# Fitting a minibinder to a HAD-IA family hydrolase

The surface this binder covers runs across several helices and loops of a HAD-IA family hydrolase from Nocardioides. One side carries acidic residues, a histidine and a lysine, the middle is largely polar, and the other side offers a leucine and a phenylalanine among more charges.

Target sequence: MRASPSPSPSPSPSVSGTAVRAVLLDADGVLQVNPPGWLDTLRSLVPAGSGERFTEHLFEAEQAALTGHRSFRDVVAEVLEHWGVPERAEDLVAHYHHIEVVSDTAEVARDLRAAGVPVHLATNQHDLRTAYMRDELGYGDLLDSTFSSCELGVTKSDPAFFVRVVERLGLEPAAVLHVDDKDHYVEAAREAGLRGVVWTVDDGPDALRSALREHGLPI

Starting binder, 88 residues: SVAARFLARIADLRRRLRDLLRRLKEAYERDPSDELAEDIEEVNRLTNLLDMLEDYVKDNGDGDDEEYDRNFGKTLFRQIEDILARHA

A model of the two together, with the target as the first chain:
């Protein structure tokens, strides 16, 4: 009962019988990577010998910003006051802007959108990095929407993240395909009824295109 | 490689944390408590921290043994083993 006639190709129905109508892309490991030495550079914001404990404290405190309970600016101020370097706040915030965009993945996103398939960001991210990625890094132009954990109130380890995304999109869960480098986030998406592809930049763009084609996408 | 061994350890710990989270959420649904809520929050934090460590390992490629052994991940791995053991 496929459409007939169809002079231009439509995505084939999936195994579930629902065509994919939108793609979610992860940021880190898919659209972007941190530059080499990112963690060591972050650790250098405090005196030698304290870097590991500093980043442990920072990353634990960041969890509240990843879910939107605190602003990252407030987290930064509190952590740096504890470590006696409150004047480094702008340096720390700027360090989170050190992002390398993966041009091959960005090209796949552009090709999908040119073929009429909306592409959205789905990321665990605090508020300041989300804003930078959208407004300065260019994802606001590259992608149709940005869905960050800080804005949704949960991380991708919880299927509720993906439930809230598909509700915002107004789509059936099975019509949305999530691409992520972390298999447990793909599993959470599948638990929410989405389709999933585990893929990372090291697998190469041909593997990504092949996986998307297997889900019926016209690229 | 050294990076491959760390990534394999990370994958194993993540899988065990996910299983523990499922068990804790089921227990919390049956009989909510502050202790279970705290354990759920700790497992979520440890999982996110493990994901950050994984990104560092992948972004730096193959480091030497001394770089990876110099407390990179060891405190986190110990915390994860401790909570897994408490709920074994």

Each variant makes one or two swaps in the working design, the best binder so far, and is compared with it. All structures and binding effects here come from computation, not experiment.

## Helix 1 and the outlying contacts

Incorporating R18->H is predicted to leave affinity about the same. In binder helix 1, R18 rests against the target's H184 and E187 and forms a salt bridge with its E191. Histidine gives up the bridge but hydrogen-bonds to E187, which may be an even trade. The starting binder remains the working design.

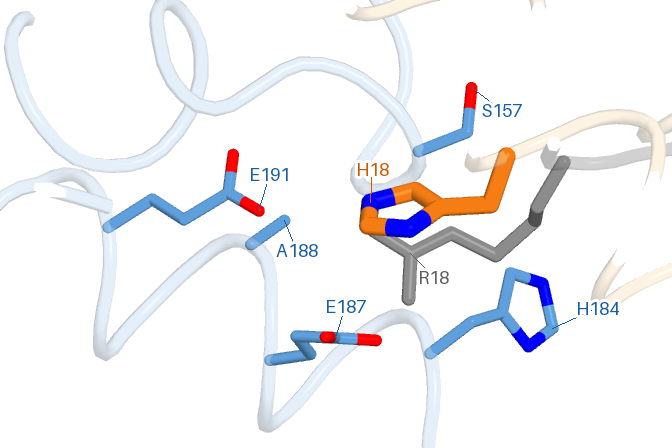
R18->H near target H184, E187 and E191, with the old side chain gray, the new one orange and target residues blue. Throughout, dashed lines are the polar contacts of just the one model drawn; the text goes by what most predictions agree on, which may be fewer bonds.

With R14->S and N48->Y together, predicted binding stays put. Serine loses the arginine's hydrogen bond to target H184 and only grazes it. On helix 2, tyrosine trades a hydrogen bond to target Q63 for one to E62, and lies against E62, Q63 and L66. The binder also shifts on the target, so the separate effects are unclear. Neither swap is kept.

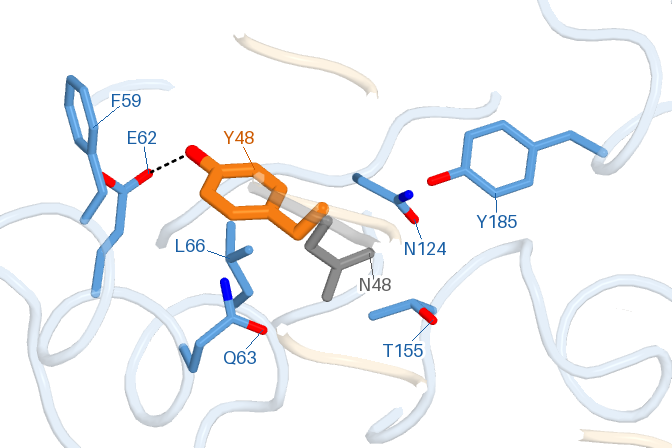
N48->Y beside target E62, Q63 and L66.

The N71->Q variant has a computed affinity similar to the working design's and is set aside. In a binder loop, N71 hydrogen-bonds to target E52, whereas glutamine finds no lasting partner. That bond seems to contribute little.

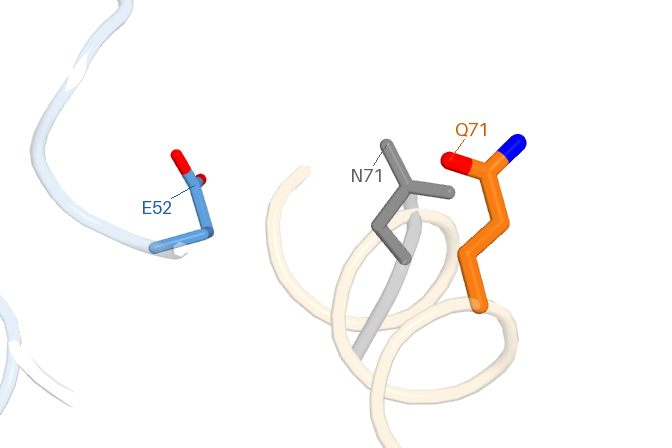
N71->Q near target E52.

With R14->Y, the modelled binder appears to hold the target far more tightly. Tyrosine loses the hydrogen bond to target H184 but stays against it, and an aromatic ring may suit the flat histidine side chain. New links elsewhere could also contribute: binder R22 and R70 form salt bridges with target E191 and E52, and binder N44 hydrogen-bonds to target D158. Y14 joins the working design.

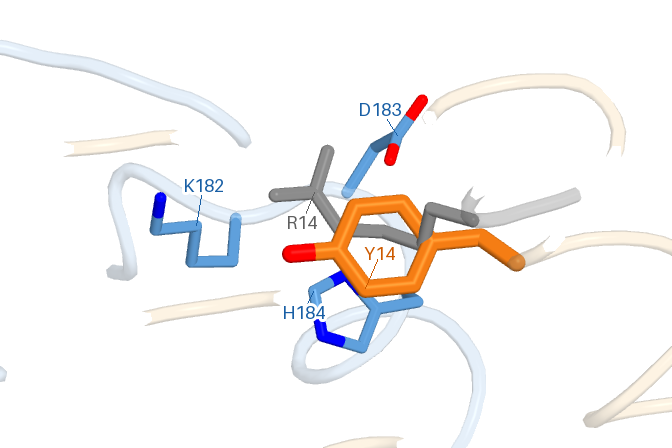
R14->Y beside target K182, D183 and H184.

## The polar middle and its acidic flank

According to the prediction, the N48->L variant binds far worse than the working design. Binder N48 now hydrogen-bonds to target Q63 and T155. Leucine touches both, along with target L66, but offers them no polar group. The binder's new R22 and N44 links disappear too, and N48 stays.

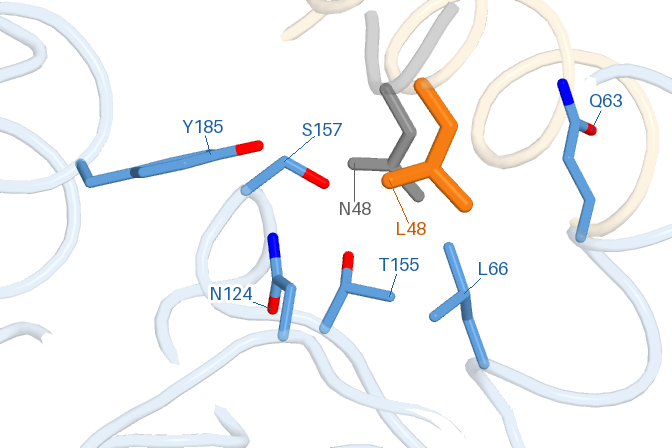
N48->L among target Q63, L66 and T155.

Against the working design, the R22->E variant loses heavily on predicted affinity. The salt bridge to target E191 is gone, and glutamate makes no stable contact in its place. A negative charge is probably unwelcome beside the target's E187 and E191, and the swap is dropped.

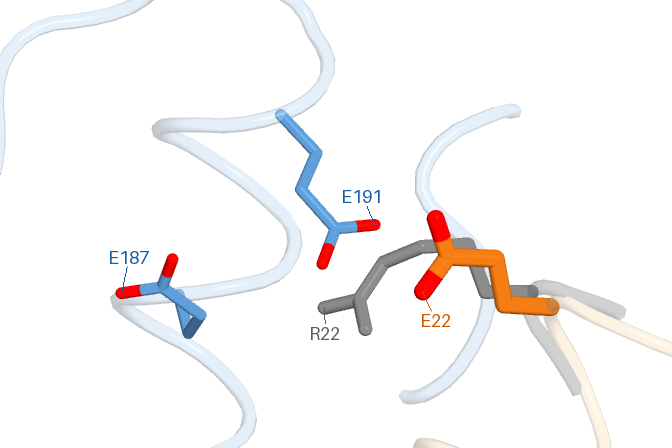
R22->E near target E187 and E191.

Incorporating N44->D and N71->V is expected to reduce affinity sharply. Binder N44 hydrogen-bonds to target S157 and D158, while aspartate bonds to T155 and S157, perhaps repelled by D158. Valine exchanges the hydrogen bond that N71 now makes to target R43 for contact with target L39. Either swap could be responsible, and neither is kept.

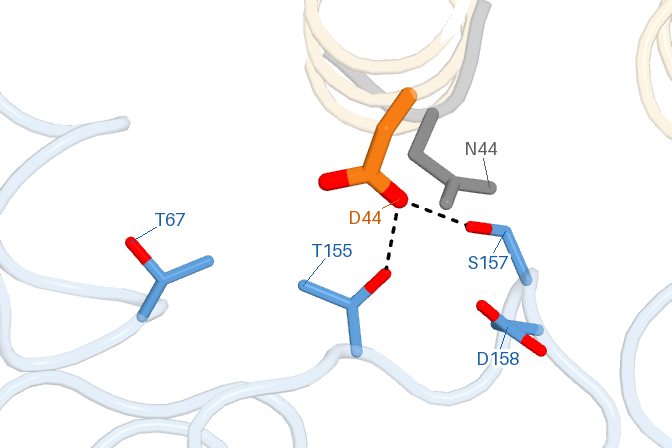
N44->D beside target T155, S157 and D158.

With L21->A, predicted binding goes down steeply. Binder L21 leans on target D158, which the short alanine no longer holds. D158 also loses its salt bridge with binder K25 and its hydrogen bond with binder N44, suggesting that leucine's bulk steadies these polar contacts. L21 stays.

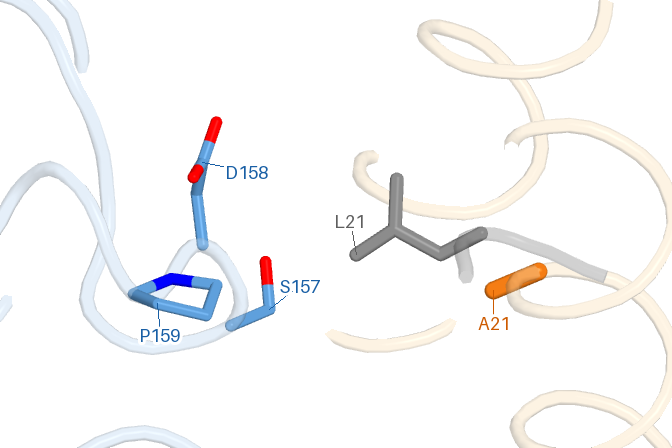
L21->A near target S157, D158 and P159.

The variant with Y14->W and R22->V has a much lower computed affinity than the working design and is discarded. Tryptophan still meets target H184 and adds K182, while valine forfeits the bridge to target E191. That loss echoes the glutamate at binder position 22, but the larger ring may carry its own cost.

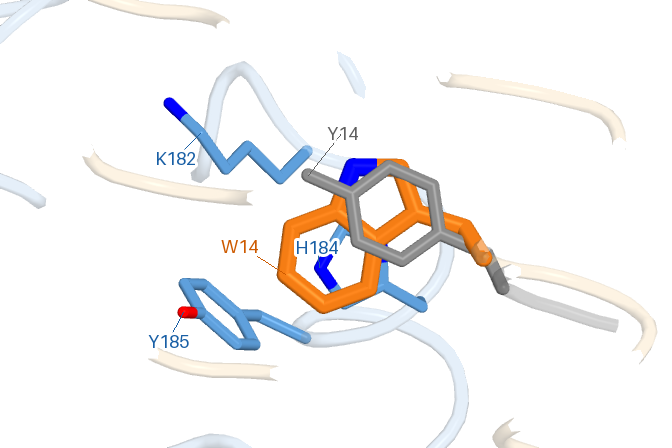
Y14->W beside target K182, H184 and Y185.

With R18->K, the modelled binder appears to bind much less tightly, although the charge is unchanged. In this working design R18 forms a salt bridge with target E187, which lysine touches without bridging. Binder R22, N44 and T47 lose contacts as well. Arginine's broad, flat tip may offer a geometry that lysine cannot match, and R18 is retained.

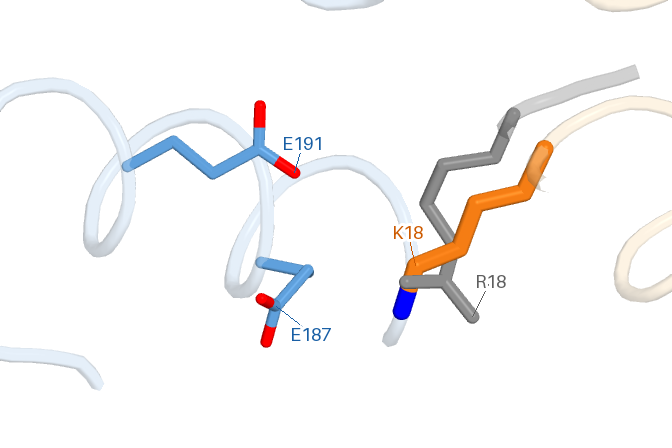
R18->K near target E187 and E191.

## The loop after helix 2, and helix 4

According to the prediction, the G61->P variant binds better than the working design. Neither residue has a lasting contact with the target, though binder N48 gains a hydrogen bond to target Y185. Proline restricts the backbone where glycine leaves it flexible, so a stiffer loop is a possible reason, but the contacts do not settle it. P61 is carried forward.

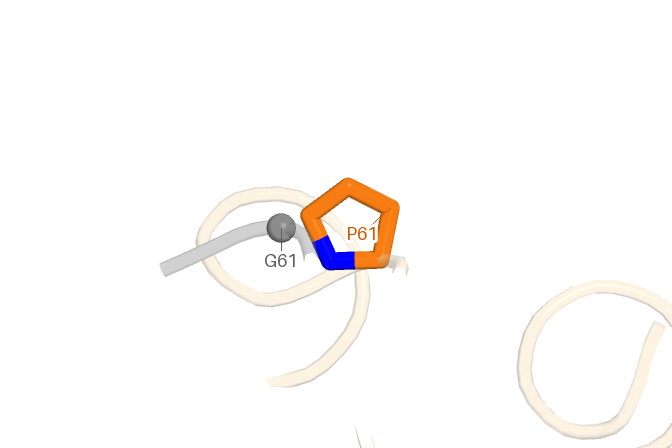
G61->P, with no target residue close enough to draw.

Against the working design, the Q79->N variant ties on predicted affinity and is not adopted. On binder helix 4, Q79 only brushes target E60, so the shorter asparagine apparently has little to lose by falling out of contact.

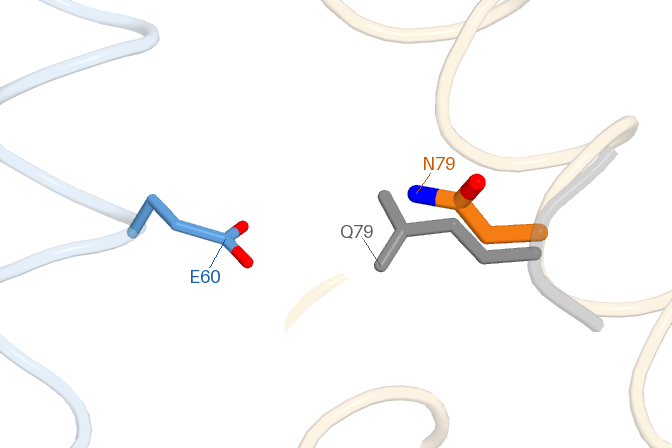
Q79->N near target E60.

## Helix 2 and its neighbors

Incorporating N48->I is predicted to reduce affinity. Isoleucine sits against target Q63 and T155 but cannot make asparagine's hydrogen bonds to Q63 and Y185. As with leucine, a purely hydrocarbon side chain seems a poor match for this polar spot, and N48 remains.

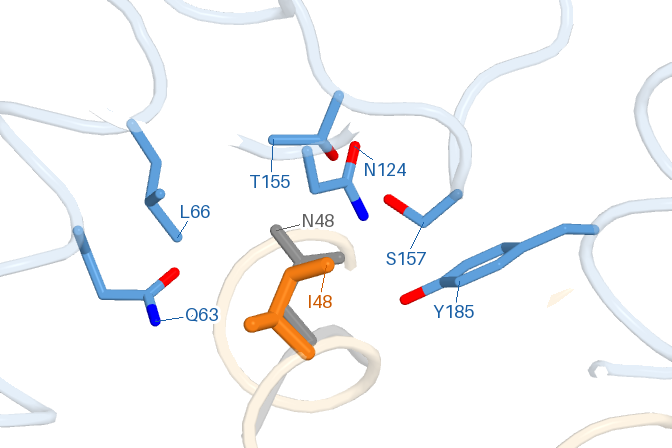
N48->I among target Q63, T155 and Y185.

With R18->N, computed binding goes down. Here binder R18 lies against target E187 and bridges to E191, while asparagine only skims target S157 and H184. Unlike the histidine tolerated earlier, it engages neither glutamate, probably for lack of reach. The swap is dropped.

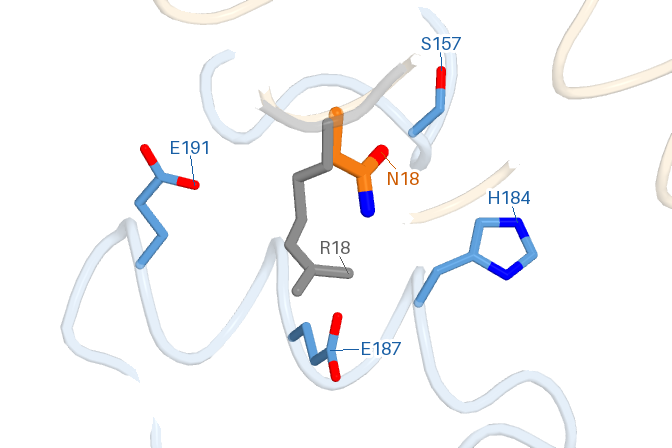
R18->N near target S157, H184, E187 and E191.

The variant with N44->F and N48->D has a far lower predicted affinity than the working design. Phenylalanine covers target S157 and D158 without the former hydrogen bonds, and binder L21 and K25 stop pressing against D158. Aspartate bonds to target T155 and Y185 but loses Q63, and it brings a charge into the interface. The two costs cannot be separated, and both asparagines stay.

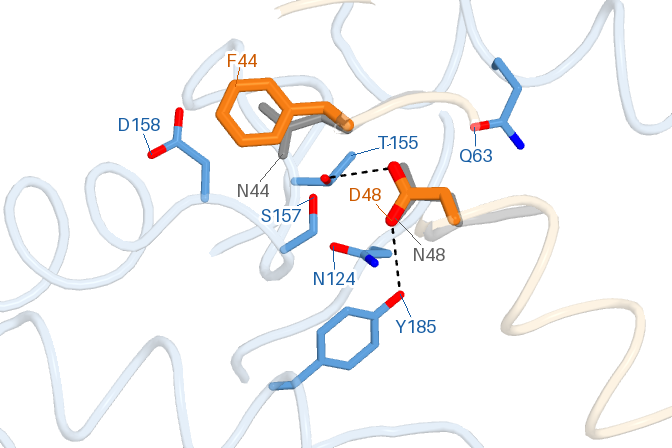
N44->F and N48->D among target Q63, T155, S157, D158 and Y185.

With R45->Q and F72->M, the modelled binder appears to bind more tightly. Each new residue keeps its predecessor's partners: glutamine rests on target Q63, and methionine on target E56 and F59. Nearby, binder T75 gains a hydrogen bond to E56. Flexible methionine might let this region settle, but neither swap is tested alone. Both enter the working design.

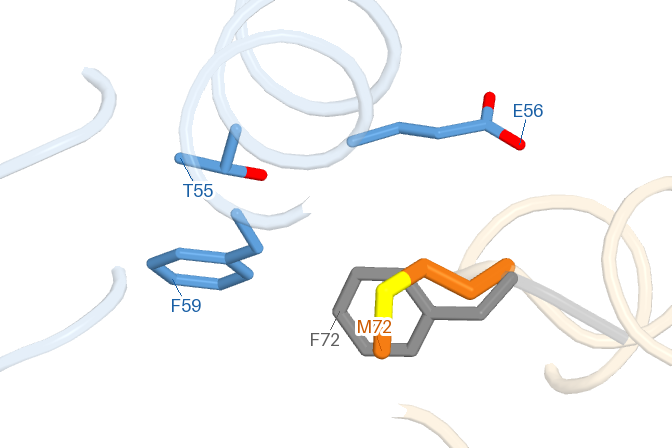
F72->M beside target T55, E56 and F59.

According to the prediction, the N48->Q variant binds about as well as the working design. Glutamine lies against target Q63 and L66 without asparagine's hydrogen bonds to Q63, T155 and Y185. Losing those bonds therefore cannot fully explain the leucine and isoleucine results, and polarity or side-chain shape may matter more. The working design keeps N48.

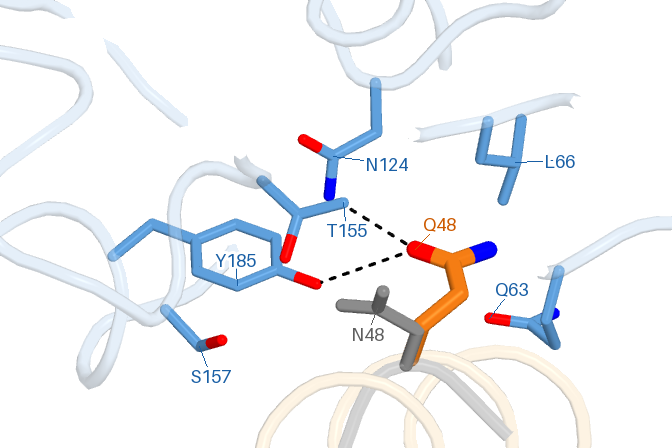
N48->Q among target Q63, L66, T155 and Y185.

## The whole interface

The best design overall carries R14->Y, R45->Q, G61->P and F72->M. It is predicted to bind far better than the start, and its interface is modelled with confidence.

Final sequence: SVAARFLARIADLYRRLRDLLRRLKEAYERDPSDELAEDIEEVNQLTNLLDMLEDYVKDNPDGDDEEYDRNMGKTLFRQIEDILARHA

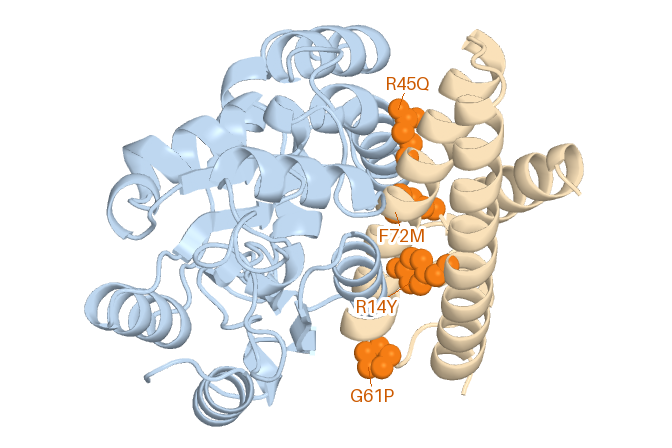
The final complex, with the target pale blue, the binder pale orange and side chains that differ from the start as orange spheres.

On binder helix 1, the predictions favor tyrosine at 14 against target H184, arginines at 18 and 22 facing target E187 and E191, and leucine at 21 alongside K25 at target D158. On helix 2 they favor neutral polar side chains: asparagine at 44 for target S157 and D158, and asparagine or glutamine at 48 beside target Q63.

They also favor proline at binder position 61, and Q45 with M72 as a pair. Binder L49, M52 and Y56 cover the target's hydrophobic F59 and L39, and binder D51, E54 and D55 gather around target K182, though no variant tests those positions.

The changes to avoid, by these predictions, are lysine or asparagine at binder position 18, a side chain as small as alanine at 21, a negative charge at 22, and branched hydrocarbons at 48. Replacing binder N44 also looks risky, although that evidence comes only from paired swaps.